Q: The target is a toxin from a Rhizobiaceae bacterium, possibly one domain of it: MARYRLSRIADQKIESIYEYSILRFGEAQADSYFLGLHDLFELLASNPLMGQEEPELGDGIRRFLYEAHIVFYRPMSDGVLILDLKGVRQR

The starting antibody Fv is: VH: EVQLQQSGPGLVKPSQTLSLTCAISGDSVSRVAVSWNWIRQSPSRGLEWLGRTRYTTKWYNDYAVSVKSRITINPDTSKNQFSLQLNSVTPEDTAVYYCARARKKVIRKQFYYTIDVWGQGTMVTVSS VL: QAVVTQPASVSGSPGQSITISCTGTSSDVRVLDGVSWYQQHPGKAPKLIIYEVDKRPSGISYRFSGSKSGNTASLTISGLQAEDEANYYCSSDNNPISFGGGTKVTVL

Here is the predicted structure of the unmutated complex.
Amino acid sequence: MARYRLSRIADQKIESIYEYSILRFGEAQADSYFLGLHDLFELLASNPLMGQEEPELGDGIRRFLYEAHIVFYRPMSDGVLILDLKGVRQR
Amino acid sequence: EVQLQQSGPGLVKPSQTLSLTCAISGDSVSRVAVSWNWIRQSPSRGLEWLGRTRYTTKWYNDYAVSVKSRITINPDTSKNQFSLQLNSVTPEDTAVYYCARARKKVIRKQFYYTIDVWGQGTMVTVSS
Amino acid sequence: QAVVTQPASVSGSPGQSITISCTGTSSDVRVLDGVSWYQQHPGKAPKLIIYEVDKRPSGISYRFSGSKSGNTASLTISGLQAEDEANYYCSSDNNPISFGGGTKVTVL
Repeated sequence: MARYRLSRIADQKIESIYEYSILRFGEAQADSYFLGLHDLFELLASNPLMGQEEPELGDGIRRFLYEAHIVFYRPMSDGVLILDLKGVRQR
Repeated sequence: EVQLQQSGPGLVKPSQTLSLTCAISGDSVSRVAVSWNWIRQSPSRGLEWLGRTRYTTKWYNDYAVSVKSRITINPDTSKNQFSLQLNSVTPEDTAVYYCARARKKVIRKQFYYTIDVWGQGTMVTVSS
Repeated sequence: QAVVTQPASVSGSPGQSITISCTGTSSDVRVLDGVSWYQQHPGKAPKLIIYEVDKRPSGISYRFSGSKSGNTASLTISGLQAEDEANYYCSSDNNPISFGGGTKVTVL
């Protein structure tokens, strides 16, 4: 079964964004957003090449837009490694 | 570093109310995406989750079915504490009581709650 | 009606590895998606040693590792030491959180 794993950086950012989203938008909307984000991670794990290549960040790194965030990841032999998330206005 | 310091009486008479307080240092009782929990431990029932209080846009409480009719958990933001009140106690309520912080996490399309910090424990005996 | 079960005791000699099981009582394997392990020495509060099946909090020895296969999660203690003698609890980190009955580890 294809799997996704979170880097330490991605895990920390997901937690921080989730807390911000609760304060800004309320728990129900934050929950829905982050359940959907993890659904995307599973889709990426099953389809590792569906994201756009991002050679400026390194070999094998890909990106995928999810709502307000860009997900950066690397294909792996058994799925994907989620490397980082950045807000769409964050560079 | 987050620490939880418990206080409250260790002896309570049957039919009275058990009251305990948990003071938080290194974190806030109103921090979102965490919850503030009470757990008890007895030889006959092992570890038993009793309930929690948590803040998002407002305060929410969740209580175990076994104690739901008798339990109240309250935050106190001015003192950075939360409390347990358990009404109408019997000797069956004799246990070591712990306060605890839990973090809310997503794993495989589900929400999970992991206790990462425990208070020191308070032995409460319910006896005449 | 425990959600998860554990053996009552496990023993080993210093330097050996031991494994403690945490088995779901139903066919719903989702109870093991979020599993934590706690160490409790006599007279002390429980301490988190493994969360999310196989992750160690900062400060927890590499000798502690977790895994899951089918309807069973496992805690492995390698290089067993005298201070590892304690009770160990698993939890199904669902809502509500459910604890196993505990396993007493004895170091021979």

Where do they meet?

A: On a largely helical, acidic surface, where heavy-chain loops reach the target's D11, E15, E19, E27, D31 and D39, along with Y18, I22, L23, L35 and H38. Numbering is sequential along each chain. Every structure and binding effect here is computed, not measured. The best design so far serves as each candidate's parent.

Q: So if I introduce heavy R54N and F111P, does binding go down?

A: Yes, it is predicted to drop sharply, with no reliable pose. In the parent, R54 in CDR-H2 pairs with target E27, and F111 in CDR-H3 rests on target D31 and L35. Losing the charge or the aromatic ring could be responsible.

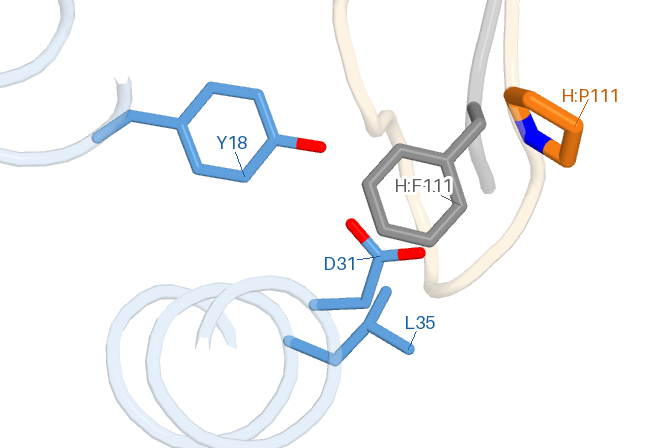
Heavy F111P near target Y18, D31 and L35, with the old side chain gray, the new orange and the target's residues blue. In every panel, a dashed line is a polar contact in that particular model; a bond that most other predictions lack is treated as absent in the text.

Q: Determine whether binding rises after heavy T57I and K105Y.

A: No, the prediction falls steeply, and the pose is uncertain. T57 in CDR-H2 only grazes target I22 and G26, while K105 in CDR-H3 forms a salt bridge with target D11 that tyrosine cannot make.

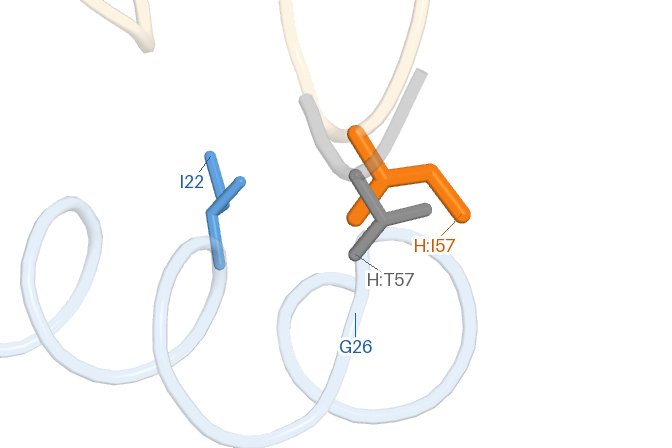
Heavy T57I near target I22 and G26.

Q: Does the heavy R31K, T56G, T57I and R103P variant outperform the parent?

A: No, it is predicted to underperform badly, without a dependable pose. R31 in CDR-H1 and R103 in CDR-H3 pair with target E19 and E15, and T56 in CDR-H2 lies against target I22 and E27. Glycine removes that packing side chain and proline removes a charge, but blame cannot be assigned.

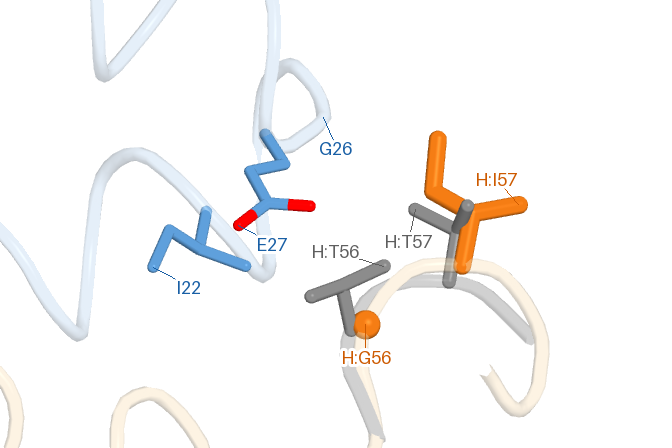
Heavy T57I and T56G near target I22, G26 and E27.

Q: If I introduce heavy T56Y and V106Y, does binding go down?

A: Yes, modelled binding drops heavily, leaving the pose unresolved. Like T56, V106 in CDR-H3 is a compact packing residue, touching target L35 and H38. Tyrosine may be too bulky for either spot.

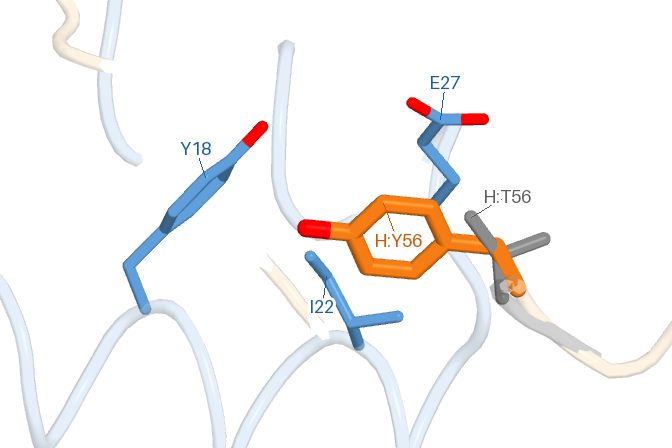
Heavy T56Y near target Y18, I22 and E27.

Q: Determine whether binding rises after heavy T56S and K109R.

A: No, it is expected to fall a long way, with no trustworthy pose. Serine lacks threonine's methyl group, and arginine keeps the charge of K109, which lies against target D39 from CDR-H3. The contacts do not explain so large a loss.

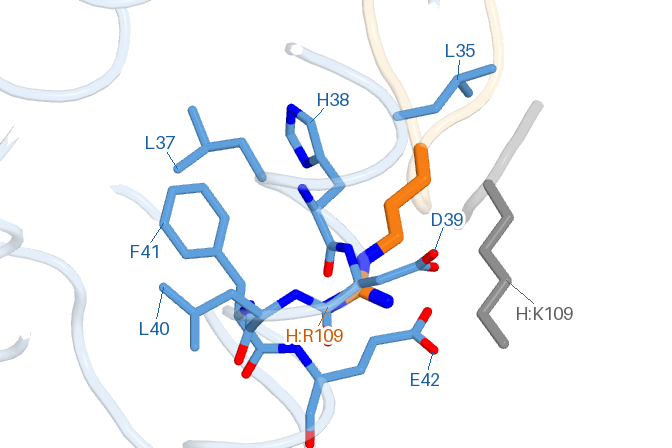
Heavy K109R near target L35, H38, D39 and E42.

Q: Does heavy V32F with K109R outperform the parent?

A: No, it is predicted to do far worse, again with an uncertain pose. V32 in CDR-H1 nestles among target E19, I22 and L23, where phenylalanine might not fit, though K109R could also contribute.

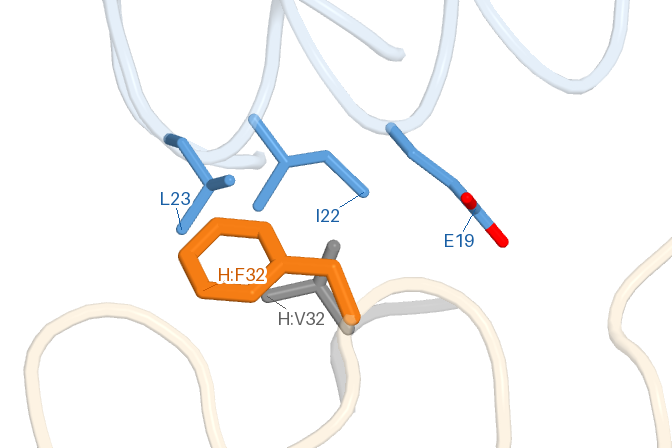
Heavy V32F near target E19, I22 and L23.

Q: If I introduce heavy R31T and K109R, does binding go down?

A: Yes, predicted binding drops, and no clear pose emerges. Threonine cannot keep R31's salt bridge to target E19. K109R recurs in these losses but never appears alone.

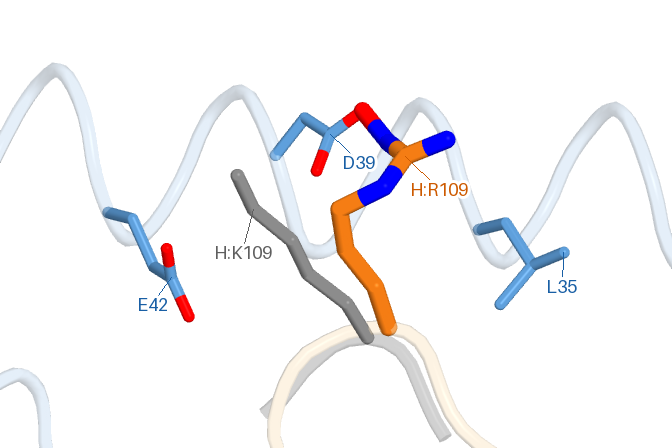
Heavy K109R near target L35, D39 and E42.

Q: Determine whether binding rises after heavy A33L, R108G and K109H, plus light K55R.

A: Yes, it rises in the prediction, making this the parent. In CDR-H1, A33 touches only target Y18, whereas leucine also reaches E15 and F34. H109 adds packing on target L35 and a hydrogen bond to D39. Heavy position 108 in CDR-H3 makes only glancing contact either way.

In CDR-L2, K55 has no lasting contact, but R55 hydrogen-bonds to the backbone of target Y4, despite the like charge of target R3 nearby. Heavy K104 stops packing against target Y18. Broader contact plausibly explains the gain, though no mutation is isolated.

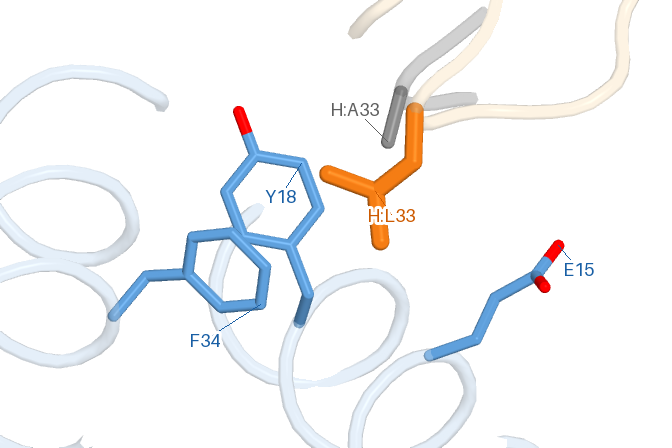
Heavy A33L near target E15, Y18 and F34.

Q: Does heavy Y60Q and F111G with light E52Y and R55H outperform the parent?

A: No, it is computed to underperform greatly, with no reliable pose. The mutations put at risk the hydrogen bond from heavy Y60 in CDR-H2 to target E27, F111's packing on target D31, F34 and L35, and two CDR-L2 links: E52 to target R3 and R55 to target Y4.

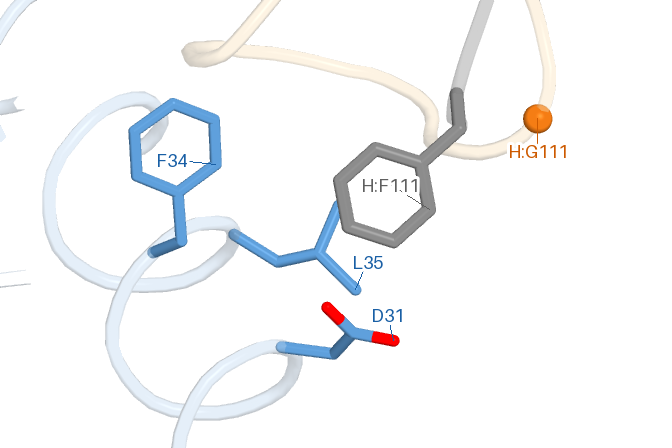
Heavy F111G near target D31, F34 and L35.

Q: If I introduce heavy R54K, Y60S, Q110H and F111Y, does binding go down?

A: Yes, the prediction drops sharply and the pose is unclear. Both CDR-H2 residues contacting target E27 here get shorter, while Q110 in CDR-H3 only brushes target L35. Tyrosine's hydroxyl might suit F111's partly hydrophobic patch poorly, but the cause is unresolved.

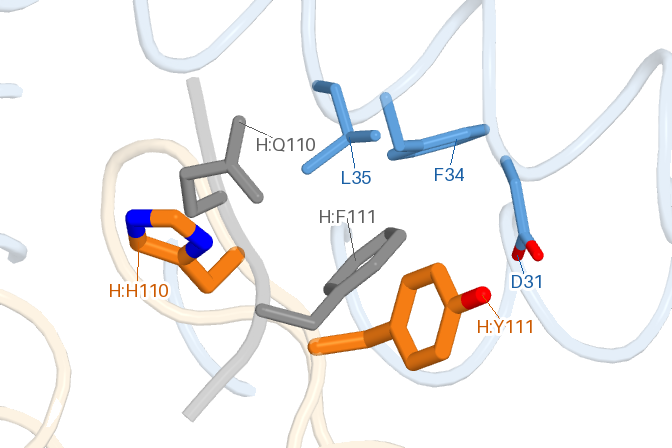
Heavy F111Y and Q110H near target D31, F34 and L35.

Q: Determine whether binding rises after heavy Y60H and H109R.

A: No, predicted binding stays about flat, so the parent stays. H60 gives up the hydrogen bond to target E27. R109 loses target L35 and trades a hydrogen bond to D39 for a salt bridge. Arginine at 109 thus appears tolerable in this background.

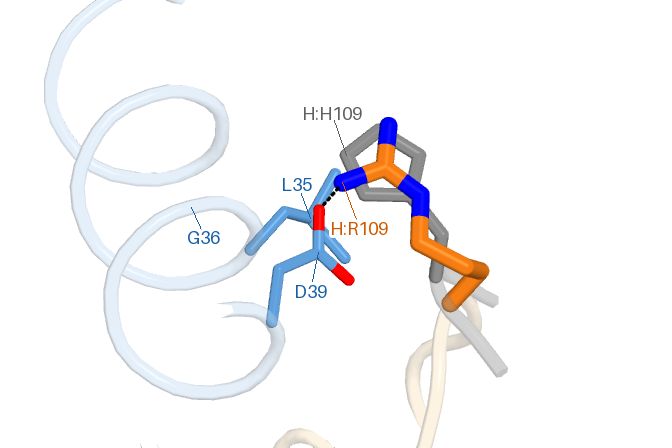
Heavy H109R near target L35, G36 and D39.

Q: Does heavy T56I with light E52D outperform the parent?

A: No, it is predicted to underperform. Isoleucine still touches target I22 and E27 but lacks the hydroxyl that bonds to E27 in this parent. The shorter aspartate loses the salt bridge to target R3, and heavy V32 comes away from target I22. Any of these could matter.

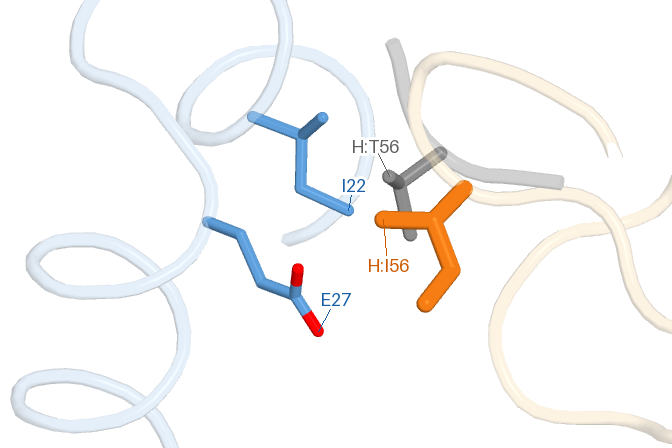
Heavy T56I near target I22 and E27.

Q: If I introduce heavy Y60H and K105R, does binding go down?

A: No, modelled binding goes up, and both mutations carry forward. H60 again only skims target E27. K105 has no lasting contact in this parent, whereas R105 forms a salt bridge with target D11, as light R55 now does too. Heavy V106 loses target F34 and L35. Since Y60H also appears in a neutral candidate, arginine's longer reach to D11 is the likelier benefit.

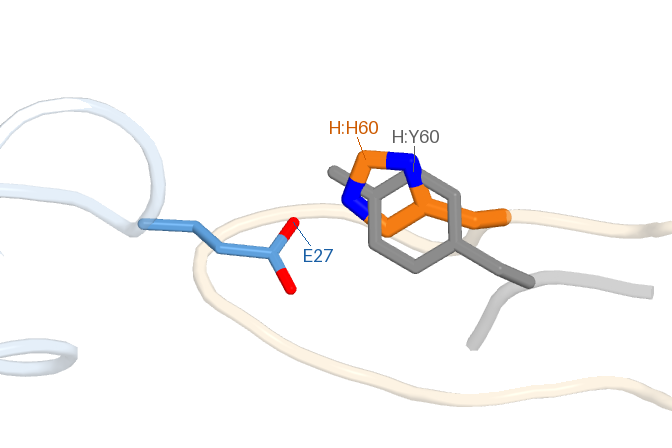
Heavy Y60H near target E27.

Q: Determine whether binding rises after heavy R54Y and light D93N.

A: Yes, it is predicted to rise, giving a new parent. Y54 surrenders the salt bridge and hardly touches target E27, light position 93 in CDR-L3 has no steady contact before or after, and heavy V106 regains target L35. The contacts explain little, though removing a negative charge may help against an acidic target.

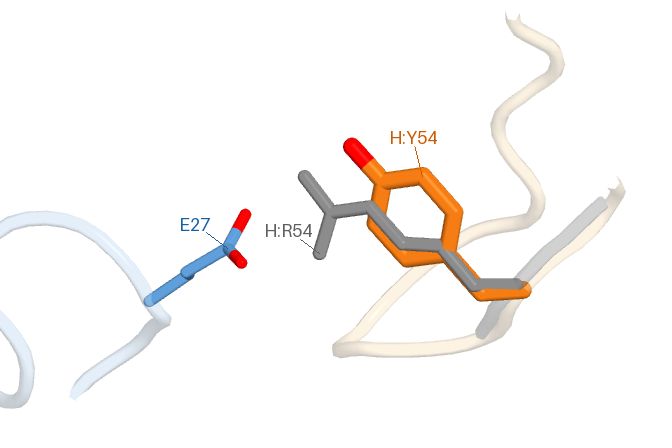
Heavy R54Y near target E27.

Q: Does heavy L33R with V106I outperform the parent?

A: No, it is predicted to fall far behind. R33 gains a salt bridge to target E15 but loses leucine's contact with I22. I106 exchanges target L35 for F34 and adds a backbone hydrogen bond to H38, while heavy K104 gains a hydrogen bond to target Y18. The new polar bonds may not repay burying a charge or disturbing hydrophobic packing.

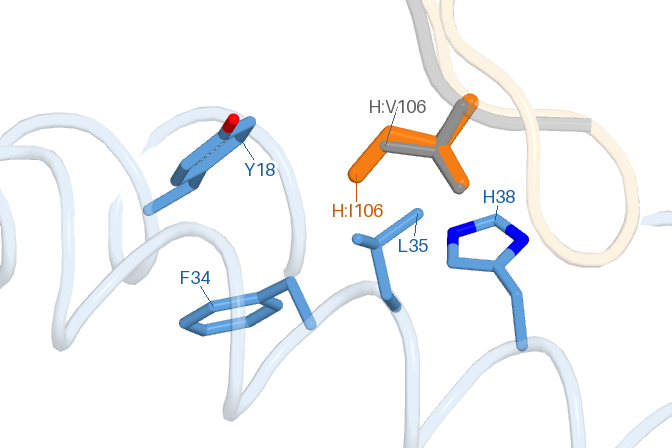
Heavy V106I near target Y18, F34, L35 and H38.

Q: If I introduce heavy Y54N and I107V, does binding go down?

A: No, it holds steady in the prediction, and the parent is kept. N54 loses a marginal touch on target E27, and position 107 in CDR-H3 grazes target Y4 either way. Both seem peripheral here.

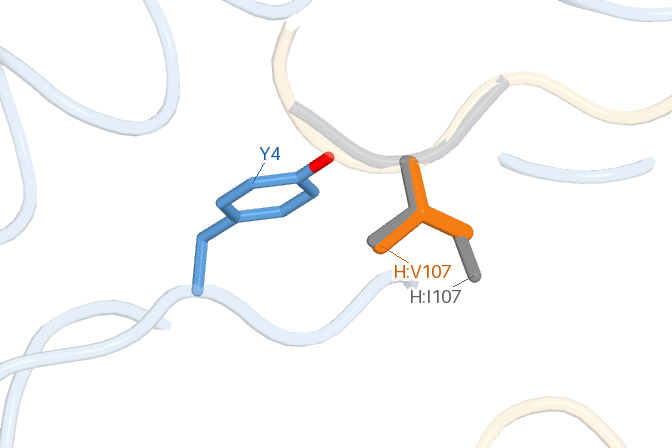
Heavy I107V near target Y4.

Q: Determine whether binding rises after light N94Q and N95I.

A: No, predicted binding stays flat, and neither is kept. These CDR-L3 positions make no steady target contact before or after.

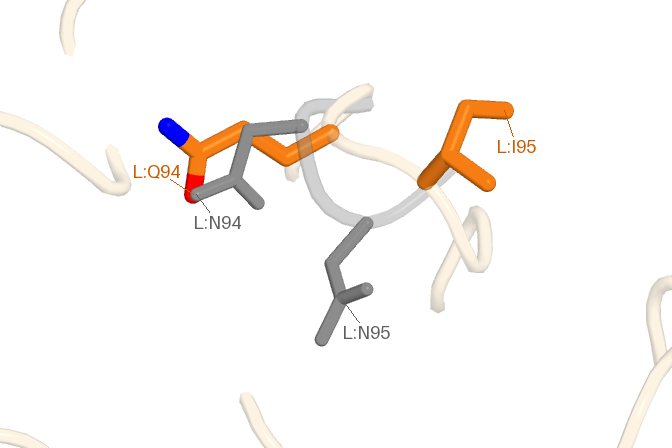
Light N94Q and N95I, with no target residue close enough to draw.

Q: Which design is best overall?

A: The one carrying heavy A33L, R54Y, Y60H, K105R, R108G and K109H with light K55R and D93N. It is predicted to bind far better than the start, with a confidently modelled interface: VH: EVQLQQSGPGLVKPSQTLSLTCAISGDSVSRVLVSWNWIRQSPSRGLEWLGRTYYTTKWHNDYAVSVKSRITINPDTSKNQFSLQLNSVTPEDTAVYYCARARKRVIGHQFYYTIDVWGQGTMVTVSS VL: QAVVTQPASVSGSPGQSITISCTGTSSDVRVLDGVSWYQQHPGKAPKLIIYEVDRRPSGISYRFSGSKSGNTASLTISGLQAEDEANYYCSSNNNPISFGGGTKVTVL

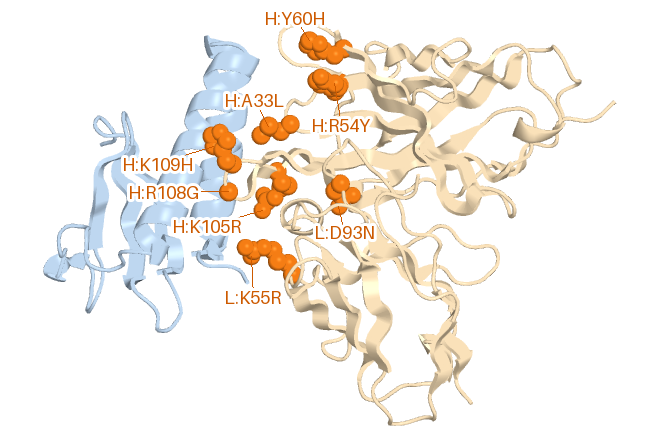
The whole final complex, with the target pale blue, the binder pale orange and side chains that differ from the start as orange spheres.

Q: What does this target want from a binder?

A: The predictions favor positive charges facing its acidic helices: heavy R31 at target E15 and E19, R103 at E15, K104 at E27 and D31, and R105 at D11. Among these, they favor modestly sized packing residues, with heavy V32, L33, T56 and V106 covering target Y18, I22, L23, L35 and H38, and the ring of heavy F111 on target D31 and L35. At the edges, heavy H109 hydrogen-bonds to target D39, heavy G108 bonds through its backbone to target Y4, and light D54 pairs with target R5.

Although the mutations always come in groups, the predictions argue against more bulk at heavy 32 or 106, a charge at heavy 33, and replacing heavy T56 or F111. Heavy 54, 60 and 107 and light 94 and 95 look more forgiving.